The site on this heavy-metal-associated domain protein from Flavobacteriaceae posed a mixed chemical problem: a helix bearing aliphatic side chains lay beside a strand whose backbone offered hydrogen bonds, and charged residues bordered both. A binder, here a 125-residue nanobody, had to accommodate all three kinds of surface. All structures and effects on binding described below were computed, and none was measured.

Target sequence: MRTSIIIQNLKCGGCVKTIITKLAELPTISEIEINTKTSTVSFTTTNTDDALEVKAKLKALGYPSIEDANSILTKAKSFVSCASGRMK

Starting nanobody sequence: QVQLVETGGGLVQTGGSLRLSCKASGRTFSLRYTGWFRQAPGKERDFVAKIEVSSGSTTYADSVKGRFTISRDNASNMVYLLMNNLKPEDTAVYYCAANVATTDDLDNPEVWVYWGQGTQVTVSS

Co-folded model of the target and the binder:
């Protein structure tokens, strides 16, 4: 099962490495692809639950899908993560 | 988790040849790309060559095309860089790199996940 998620906040090569590193920790996904031109993360799973786990992990990292846009908490986490120490 | 170890660096005269080796160990079944970068003193780490694990497709920086050849032995998880017609400007620390994903910016060192410690290549005139 191949899943593609268009994400927000994909800005730089460091973001790409972070996404790759964190998604590679998940043993149930494979064939990870990141297209920076389209802001699309693609991957292969065996079931829908594992794909939902990837989507949730991307959101928690500050890369919510465009379908999940407009959560005020998610947007605040994304901006605040870029401003080091803002939660203090 | 993947470990990379480079060998084969050294001192060589202009016009000479050298073959670098990189052994990958650990979770090597997850690798999608392996490649080589180099860093001269005071400069940024620059792309040299990459090879796609599944297809064997190769890509080279313009400055090394026709002189360098990347190859991979899938059975041993060895990646090689054959460097012919070496020039003083090829002097650098050469790094083996590996990635577990495909992306459109693999010439950019910032997107690569795994790195070796590097091996020095010095080309004398």
């Amino acid at each position: 099962m191949r899943t593609s998620i268009i994400i927000q906040n994909l800005k730089c090569g460091g973001c790409v490495k972070t996404i790759i590193t964190k998604l590679a920790e998940l043993p149930t996904i494979s064939e990870i692809e990141i297209n920076t031109k389209t802001s699309t993360v693609s991957f292969t799973t065996t079931n829908t639950d594992d794909a939902l786990e990837v989507k949730a992990k991307l959101k928690a990292l500050g890369y919510p899908s465009i379908e999940d846009a407009n959560s005020i908490l998610t947007k605040a986490k994304s901006f605040v993560s870029c401003a080091s120490g803002r939660m203090k | 988790q993947v470990q990379l170890v480079e060998t084969g660096g050294g001192l060589v005269q202009t016009g000479g040849s050298l073959r670098l080796s990189c052994k990958a160990s650990g979770r090597t079944f997850s690798l999608r790309y392996t490649g080589w970068f180099r860093q001269a003193p005071g400069k940024e780490r620059d792309f040299v060559a990459k090879i796609e694990v599944s297809s064997g497709s190769t890509t080279y920086a313009d400055s090394v095309k026709g002189r360098f050849t990347i190859s991979r032995d899938n059975a041993s998880n060895m990646v090689y860089l054959l460097m012919n017609n070496l020039k003083p400007e090829d002097t650098a620390v050469y790094y083996c790199a590996a990635n577990v994903a495909t992306t459109d910016d693999l010439d950019n060192p910032e997107v690569w996940v795994y790195w070796g410690q590097g091996t020095q290549v010095t080309v004398s005139s």

Residues were numbered sequentially along each chain, without an antibody numbering scheme. The starting binder engaged the target through CDR3, whose residues 101 to 104 ran along the target's Ile32 to Lys37, while Glu110, Val111 and Val113 lay against the helix carrying Gly13, Val16 and Ile20. Each mutant was made from and compared with the baseline, the best design up to that point.

Arg32Lys + Thr103Ile was predicted to improve engagement of the target. In CDR1, Arg32 had only grazed the target's Ser30 and Glu31, whereas Lys32 formed a salt bridge with Glu31. In CDR3, Thr103 had touched the target's Val16 and Ile34 and hydrogen-bonded to the Ile34 backbone; Ile103 gave up that bond and rested on Val16 and Ile20. Either the ion pair or the hydrophobic contact could have supplied the gain, and both mutations entered the baseline.

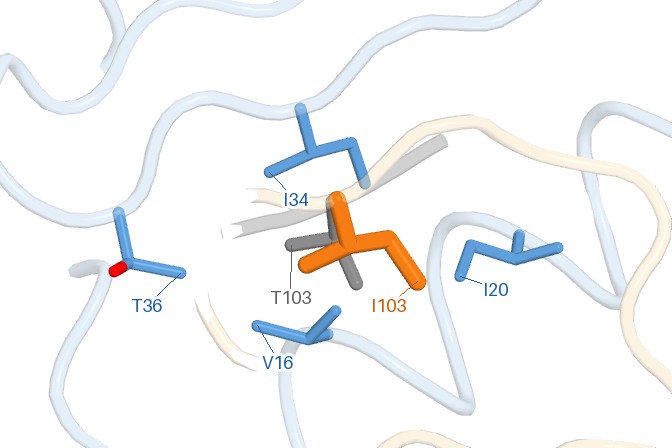
Thr103Ile beside the target's Val16, Ile20, Ile34 and Thr36, with the old side chain in gray, the new in orange and target residues in blue. In every panel, a dashed line is a polar contact in that particular model; the text counts only contacts that most of the models share.

Val100Tyr + Val111Arg was predicted to weaken binding greatly. Val100 had brushed the target's Ile20 and Ala24, and Tyr100 leaned on Ala24. Val111 had sat firmly against the target's Gly13 and Val16, which Arg111 only skimmed. Nearby, the binder's Ile103 shifted from Ile20 toward Ile34 and Thr36, and its Glu110 left Gly13. A long, charged side chain probably suited this nonpolar patch poorly, although the tyrosine may have contributed.

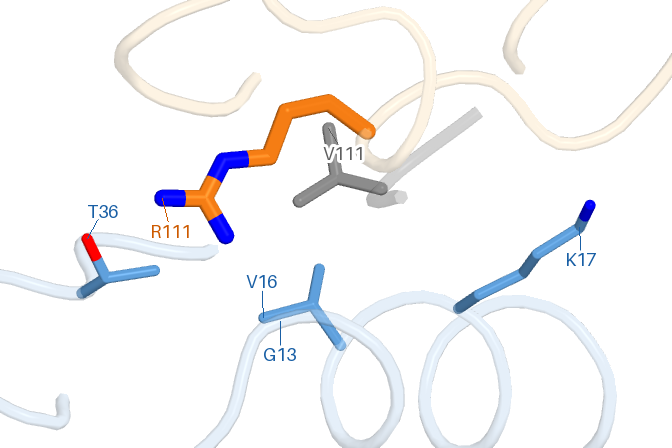
Val111Arg with the target's Gly13, Val16, Lys17 and Thr36.

For Asp104Tyr + Glu110Trp, the computed change in binding was a large decrease. Asp104 had hydrogen-bonded to the target's Ile34 and Thr36 and touched Asn35, while Glu110 lay against Gly13. The mutant could not be placed reliably on the target, so its contacts were unknown. Two aromatic rings may have been too bulky where acidic residues had fitted.

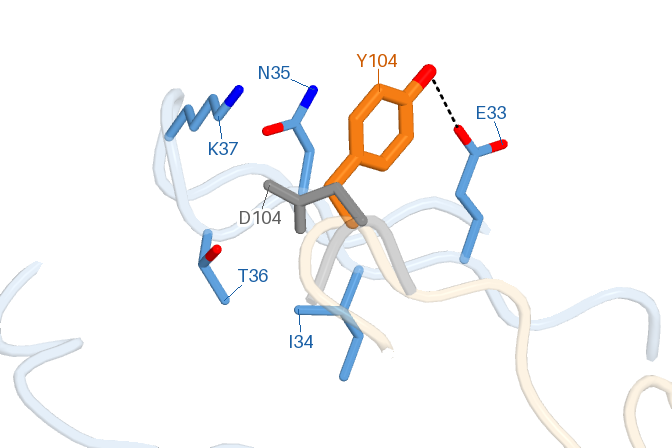
Asp104Tyr with the target's Glu33, Ile34, Asn35, Thr36 and Lys37.

With Asn99Pro + Glu110Val in place, the binder was expected to bind far less well. Asn99, in CDR3, had made only glancing contact with the target's Ile20, and Glu110 had met Gly13. No dependable complex emerged. Proline restricts the backbone and might have distorted the loop, but its effect could not be separated from that of the valine.

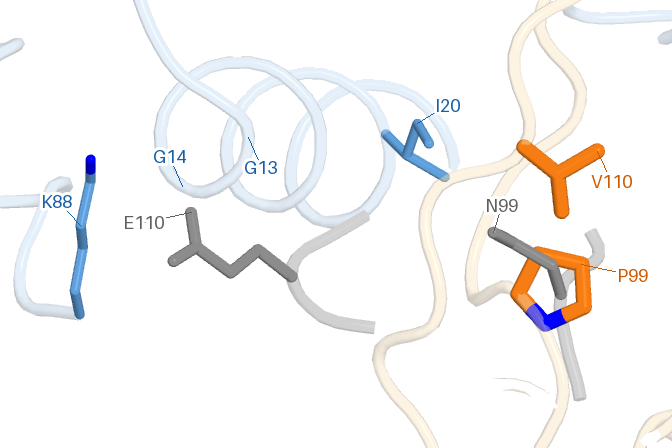
Asn99Pro + Glu110Val laid onto the baseline's pose, with the target's Gly13, Gly14, Ile20 and Lys88.

Modelling suggested that Lys32Asn + Thr102Val cost the binder much of its affinity. The shorter, neutral Asn32 lost the salt bridge to the target's Glu31 and found no stable partner. Val102, like threonine, paired its backbone with the target's Ile32 and Ile34 and touched Glu33, and the binder's Asp104 gained a hydrogen bond to the Lys37 backbone. The missing ion pair was the clearest explanation, though removing the threonine hydroxyl may also have mattered.

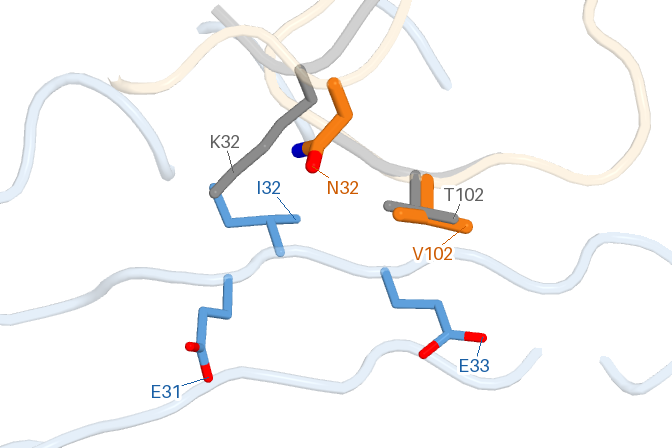
Lys32Asn + Thr102Val with the target's Glu31, Ile32 and Glu33.

The predicted outcome of Trp112Glu was a severe loss of engagement. Trp112 had scarcely reached the target's Lys17, yet its replacement left the binder's position uncertain. So marginal a contact did not explain the result; the indole may instead have supported the fold of CDR3.

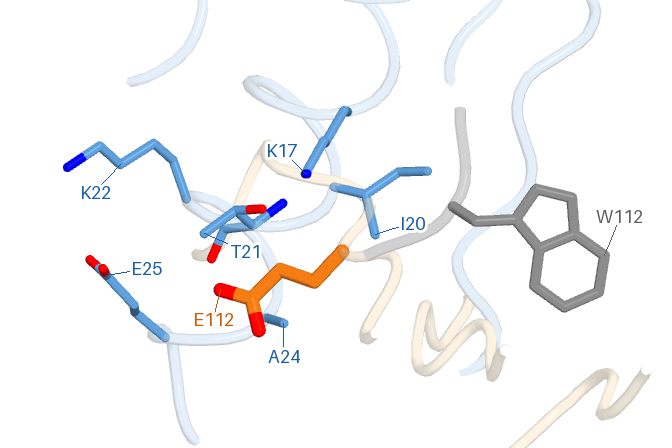
Trp112Glu laid onto the baseline's pose, with the target's Lys17, Ile20, Thr21, Lys22, Ala24 and Glu25.

Thr102Val + Val113Gln was predicted to weaken binding. Val102 again preserved the backbone pairing, while Gln113 kept valine's contact with the target's Ile20 and added a hydrogen bond to Thr21. The contacts thus gave no reason for the decline. Possibly the new bond did not repay the cost of desolvating an amide, or valine was less comfortable than threonine beside the target's Glu33.

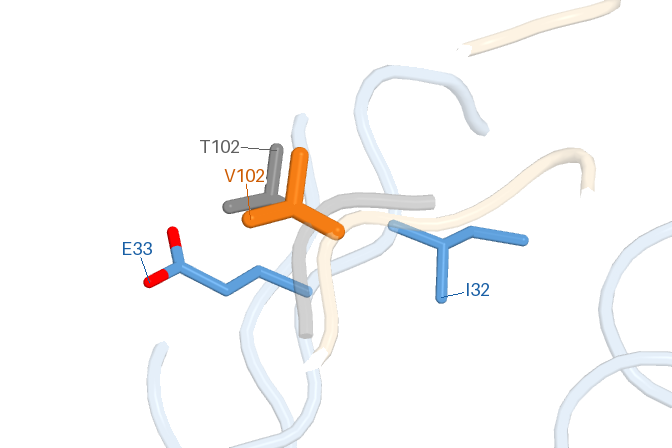
Thr102Val with the target's Ile32 and Glu33.

Glu110Gln produced essentially no change in computed binding. Glutamine lay against the target's Gly13 as glutamate had, suggesting that the negative charge was dispensable when length and shape were conserved. The baseline retained Glu110.

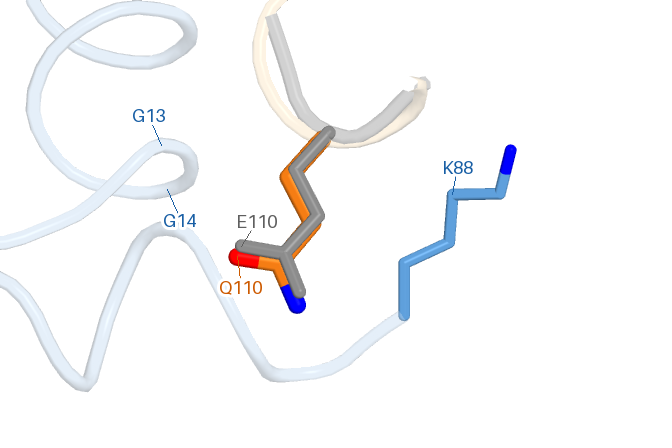
Glu110Gln with the target's Gly13, Gly14 and Lys88.

Carrying Val113Glu, the binder was expected to bind much more weakly. Glu113 still touched the target's Ile20, but presented a carboxylate where valine had offered hydrocarbon. The penalty probably arose from partly shielding that charge from water without a compensating partner.

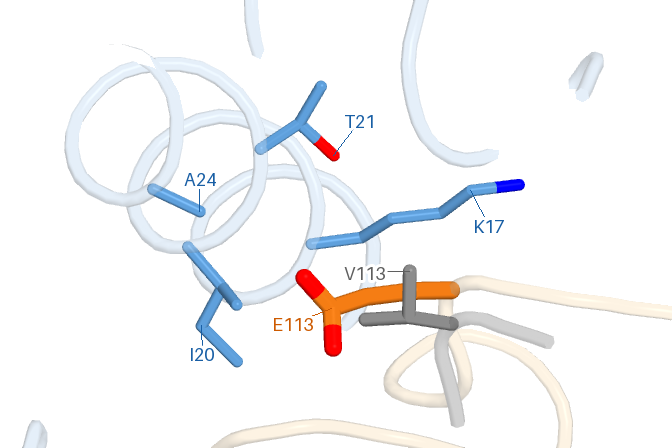
Val113Glu with the target's Lys17, Ile20, Thr21 and Ala24.

Upon Ala101Phe, the modelled affinity fell sharply. The methyl group of Ala101 had nestled against the target's Ile20 and Ile32, where helix met strand, and no credible arrangement was found with phenylalanine. Although the ring matched these neighbours in hydrophobicity, it most likely lacked room.

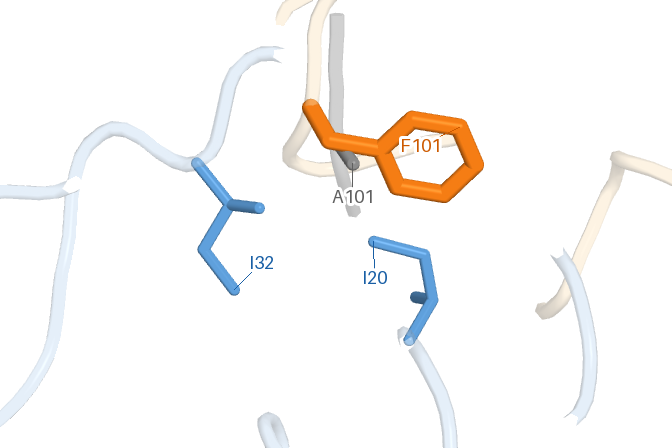
Ala101Phe with the target's Ile20 and Ile32.

Val100Ala + Glu110Asp lowered predicted engagement. Ala100 remained loosely associated with the target's Ile20 and Ala24 and also brushed Ile32, while Asp110 kept the contact with Gly13. Both side chains were shorter and perhaps filled the interface less well, but the contacts themselves did not account for the loss.

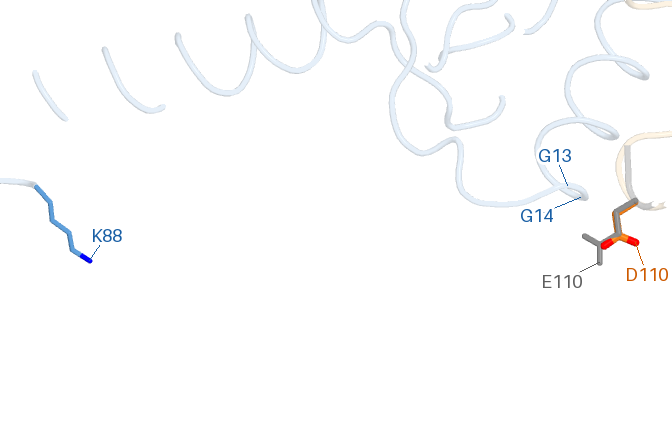
Glu110Asp with the target's Gly13, Gly14 and Lys88.

Ala101Arg + Glu110Asp was predicted to weaken binding drastically. No trustworthy complex showed what replaced the contacts of Ala101 with the target's Ile20 and Ile32, or of Glu110 with Gly13. Because Asp110 had been compatible with a defined pose in the preceding mutant, arginine was the likelier cause, consistent with limited space at position 101.

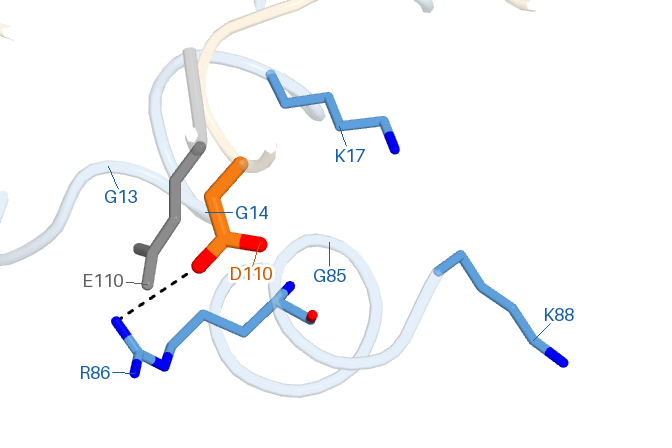
Glu110Asp with the target's Gly13, Gly14, Lys17, Gly85, Arg86 and Lys88.

For Asp104Trp + Val113Tyr, computed binding decreased steeply. The mutations removed the aspartate that hydrogen-bonded to the target's Thr36 and the valine resting on Ile20, and the resulting pose was unreliable. Both aromatic replacements of Asp104 had now accompanied large losses, hinting that a compact polar residue suited it, though neither was tested alone.

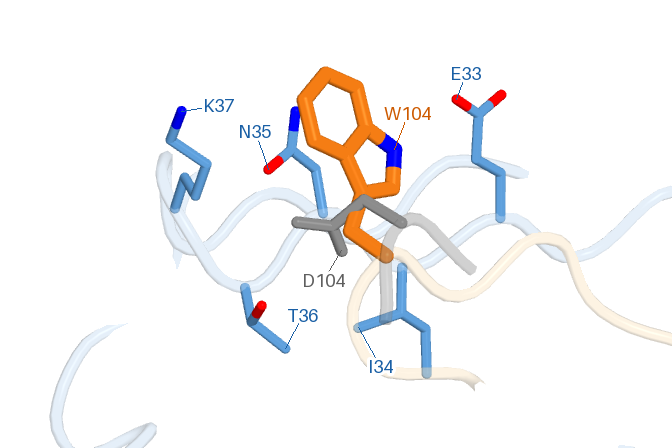
Asp104Trp with the target's Glu33, Ile34, Asn35, Thr36 and Lys37.

With Thr102Tyr, the binder was expected to bind better. Tyr102 maintained the backbone hydrogen bonds to the target's Ile32 and Ile34 and the contact with Glu33, and added a hydrogen bond to Glu31. The longer side chain evidently carried its hydroxyl to an acceptor that threonine had not engaged, which probably explained the gain. Tyr102 was carried into the baseline.

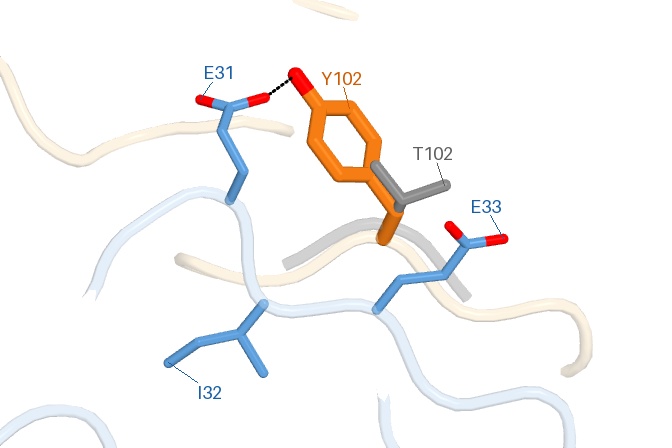
Thr102Tyr with the target's Glu31, Ile32 and Glu33.

Modelling suggested that the binder retained about the same affinity upon Phe29Asp. Neither residue at this CDR1 position made lasting contact with the target, which presumably explained the tolerance of so large a chemical change. The baseline kept Phe29.

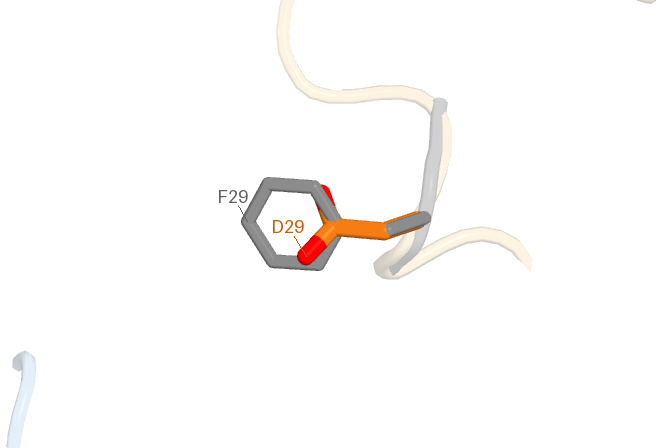
Phe29Asp, with no target residue near enough to be drawn.

The predicted outcome of Val100Pro + Ile103Val was improved engagement. Pro100 settled against the target's Ile20 and Ala24, which valine had merely brushed, while the smaller Val103 kept Val16 but relinquished Ile20. Proline may have both closed the gap to the helix and stiffened the loop, although the individual contributions were not resolved. Both mutations joined the baseline.

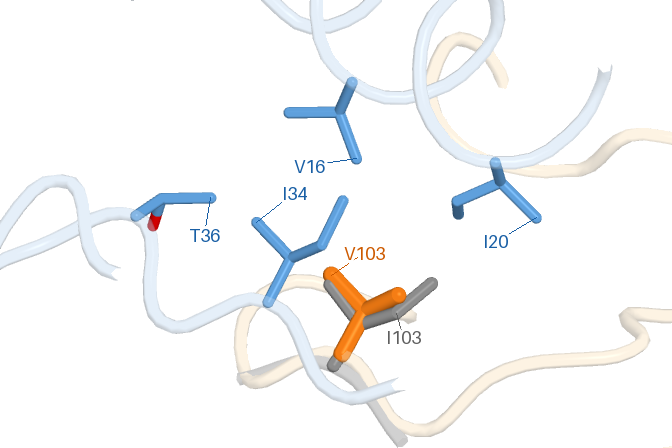
Ile103Val with the target's Val16, Ile20, Ile34 and Thr36.

Val111Trp was predicted to weaken binding greatly. Trp111 still touched the target's Val16 but lost valine's contact with Gly13. Glycine, lacking a side chain, allows close approach to a helix, and the indole, like arginine earlier, was probably too large to sit there snugly.

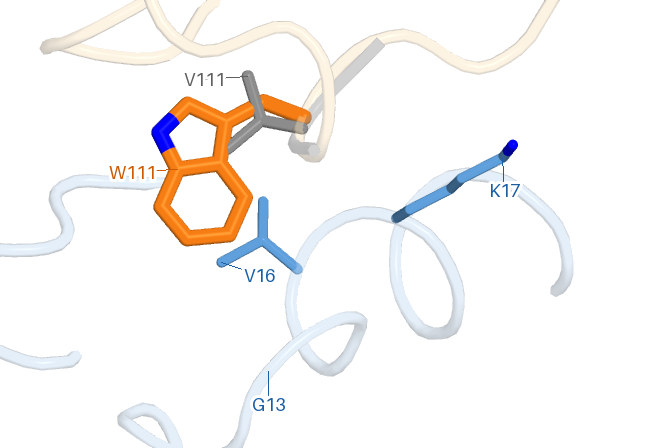
Val111Trp with the target's Gly13, Val16 and Lys17.

The best design overall differed from the start by Arg32Lys + Val100Pro + Thr102Tyr + Thr103Val. It was predicted to bind far better than the starting nanobody, and its interface was modelled with confidence.

Final nanobody sequence: QVQLVETGGGLVQTGGSLRLSCKASGRTFSLKYTGWFRQAPGKERDFVAKIEVSSGSTTYADSVKGRFTISRDNASNMVYLLMNNLKPEDTAVYYCAANPAYVDDLDNPEVWVYWGQGTQVTVSS

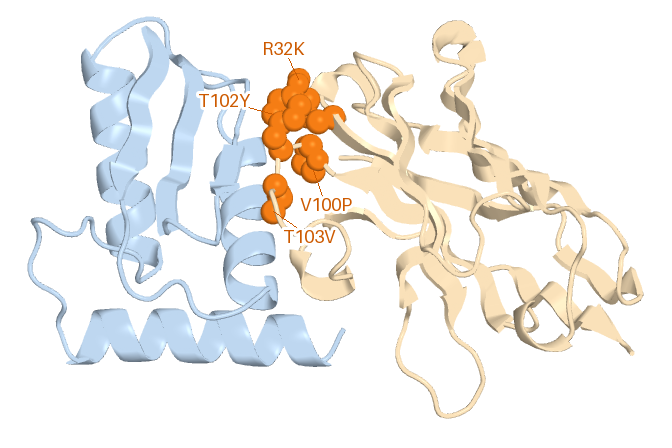
The final complex, with the target in pale blue, the binder in pale orange and side chains differing from the start as orange spheres.

Taken together, the predictions favored a binder that paired its backbone with the target's strand and covered the adjoining helix with compact nonpolar side chains. Along the strand, the binder's Tyr102 bonded to the backbone of Ile32 and Ile34 and joined Lys32 in engaging Glu31, while Asp104 supplied a short acidic group for Thr36 and Lys37. On the helix, the preferred binder residues were Pro100 against Ile20 and Ala24, Ala101 between Ile20 and Ile32, Val103 against Val16, Val111 against Gly13 and Val16, and Val113 against Ile20. Position 110 accepted glutamate or glutamine, and Trp112 appeared worth preserving despite its slight contact. The predictions argued against bulk at 101 and 111, a carboxylate at 112 or 113 and, less certainly, aromatic residues at 104 or loss of the positive charge at 32.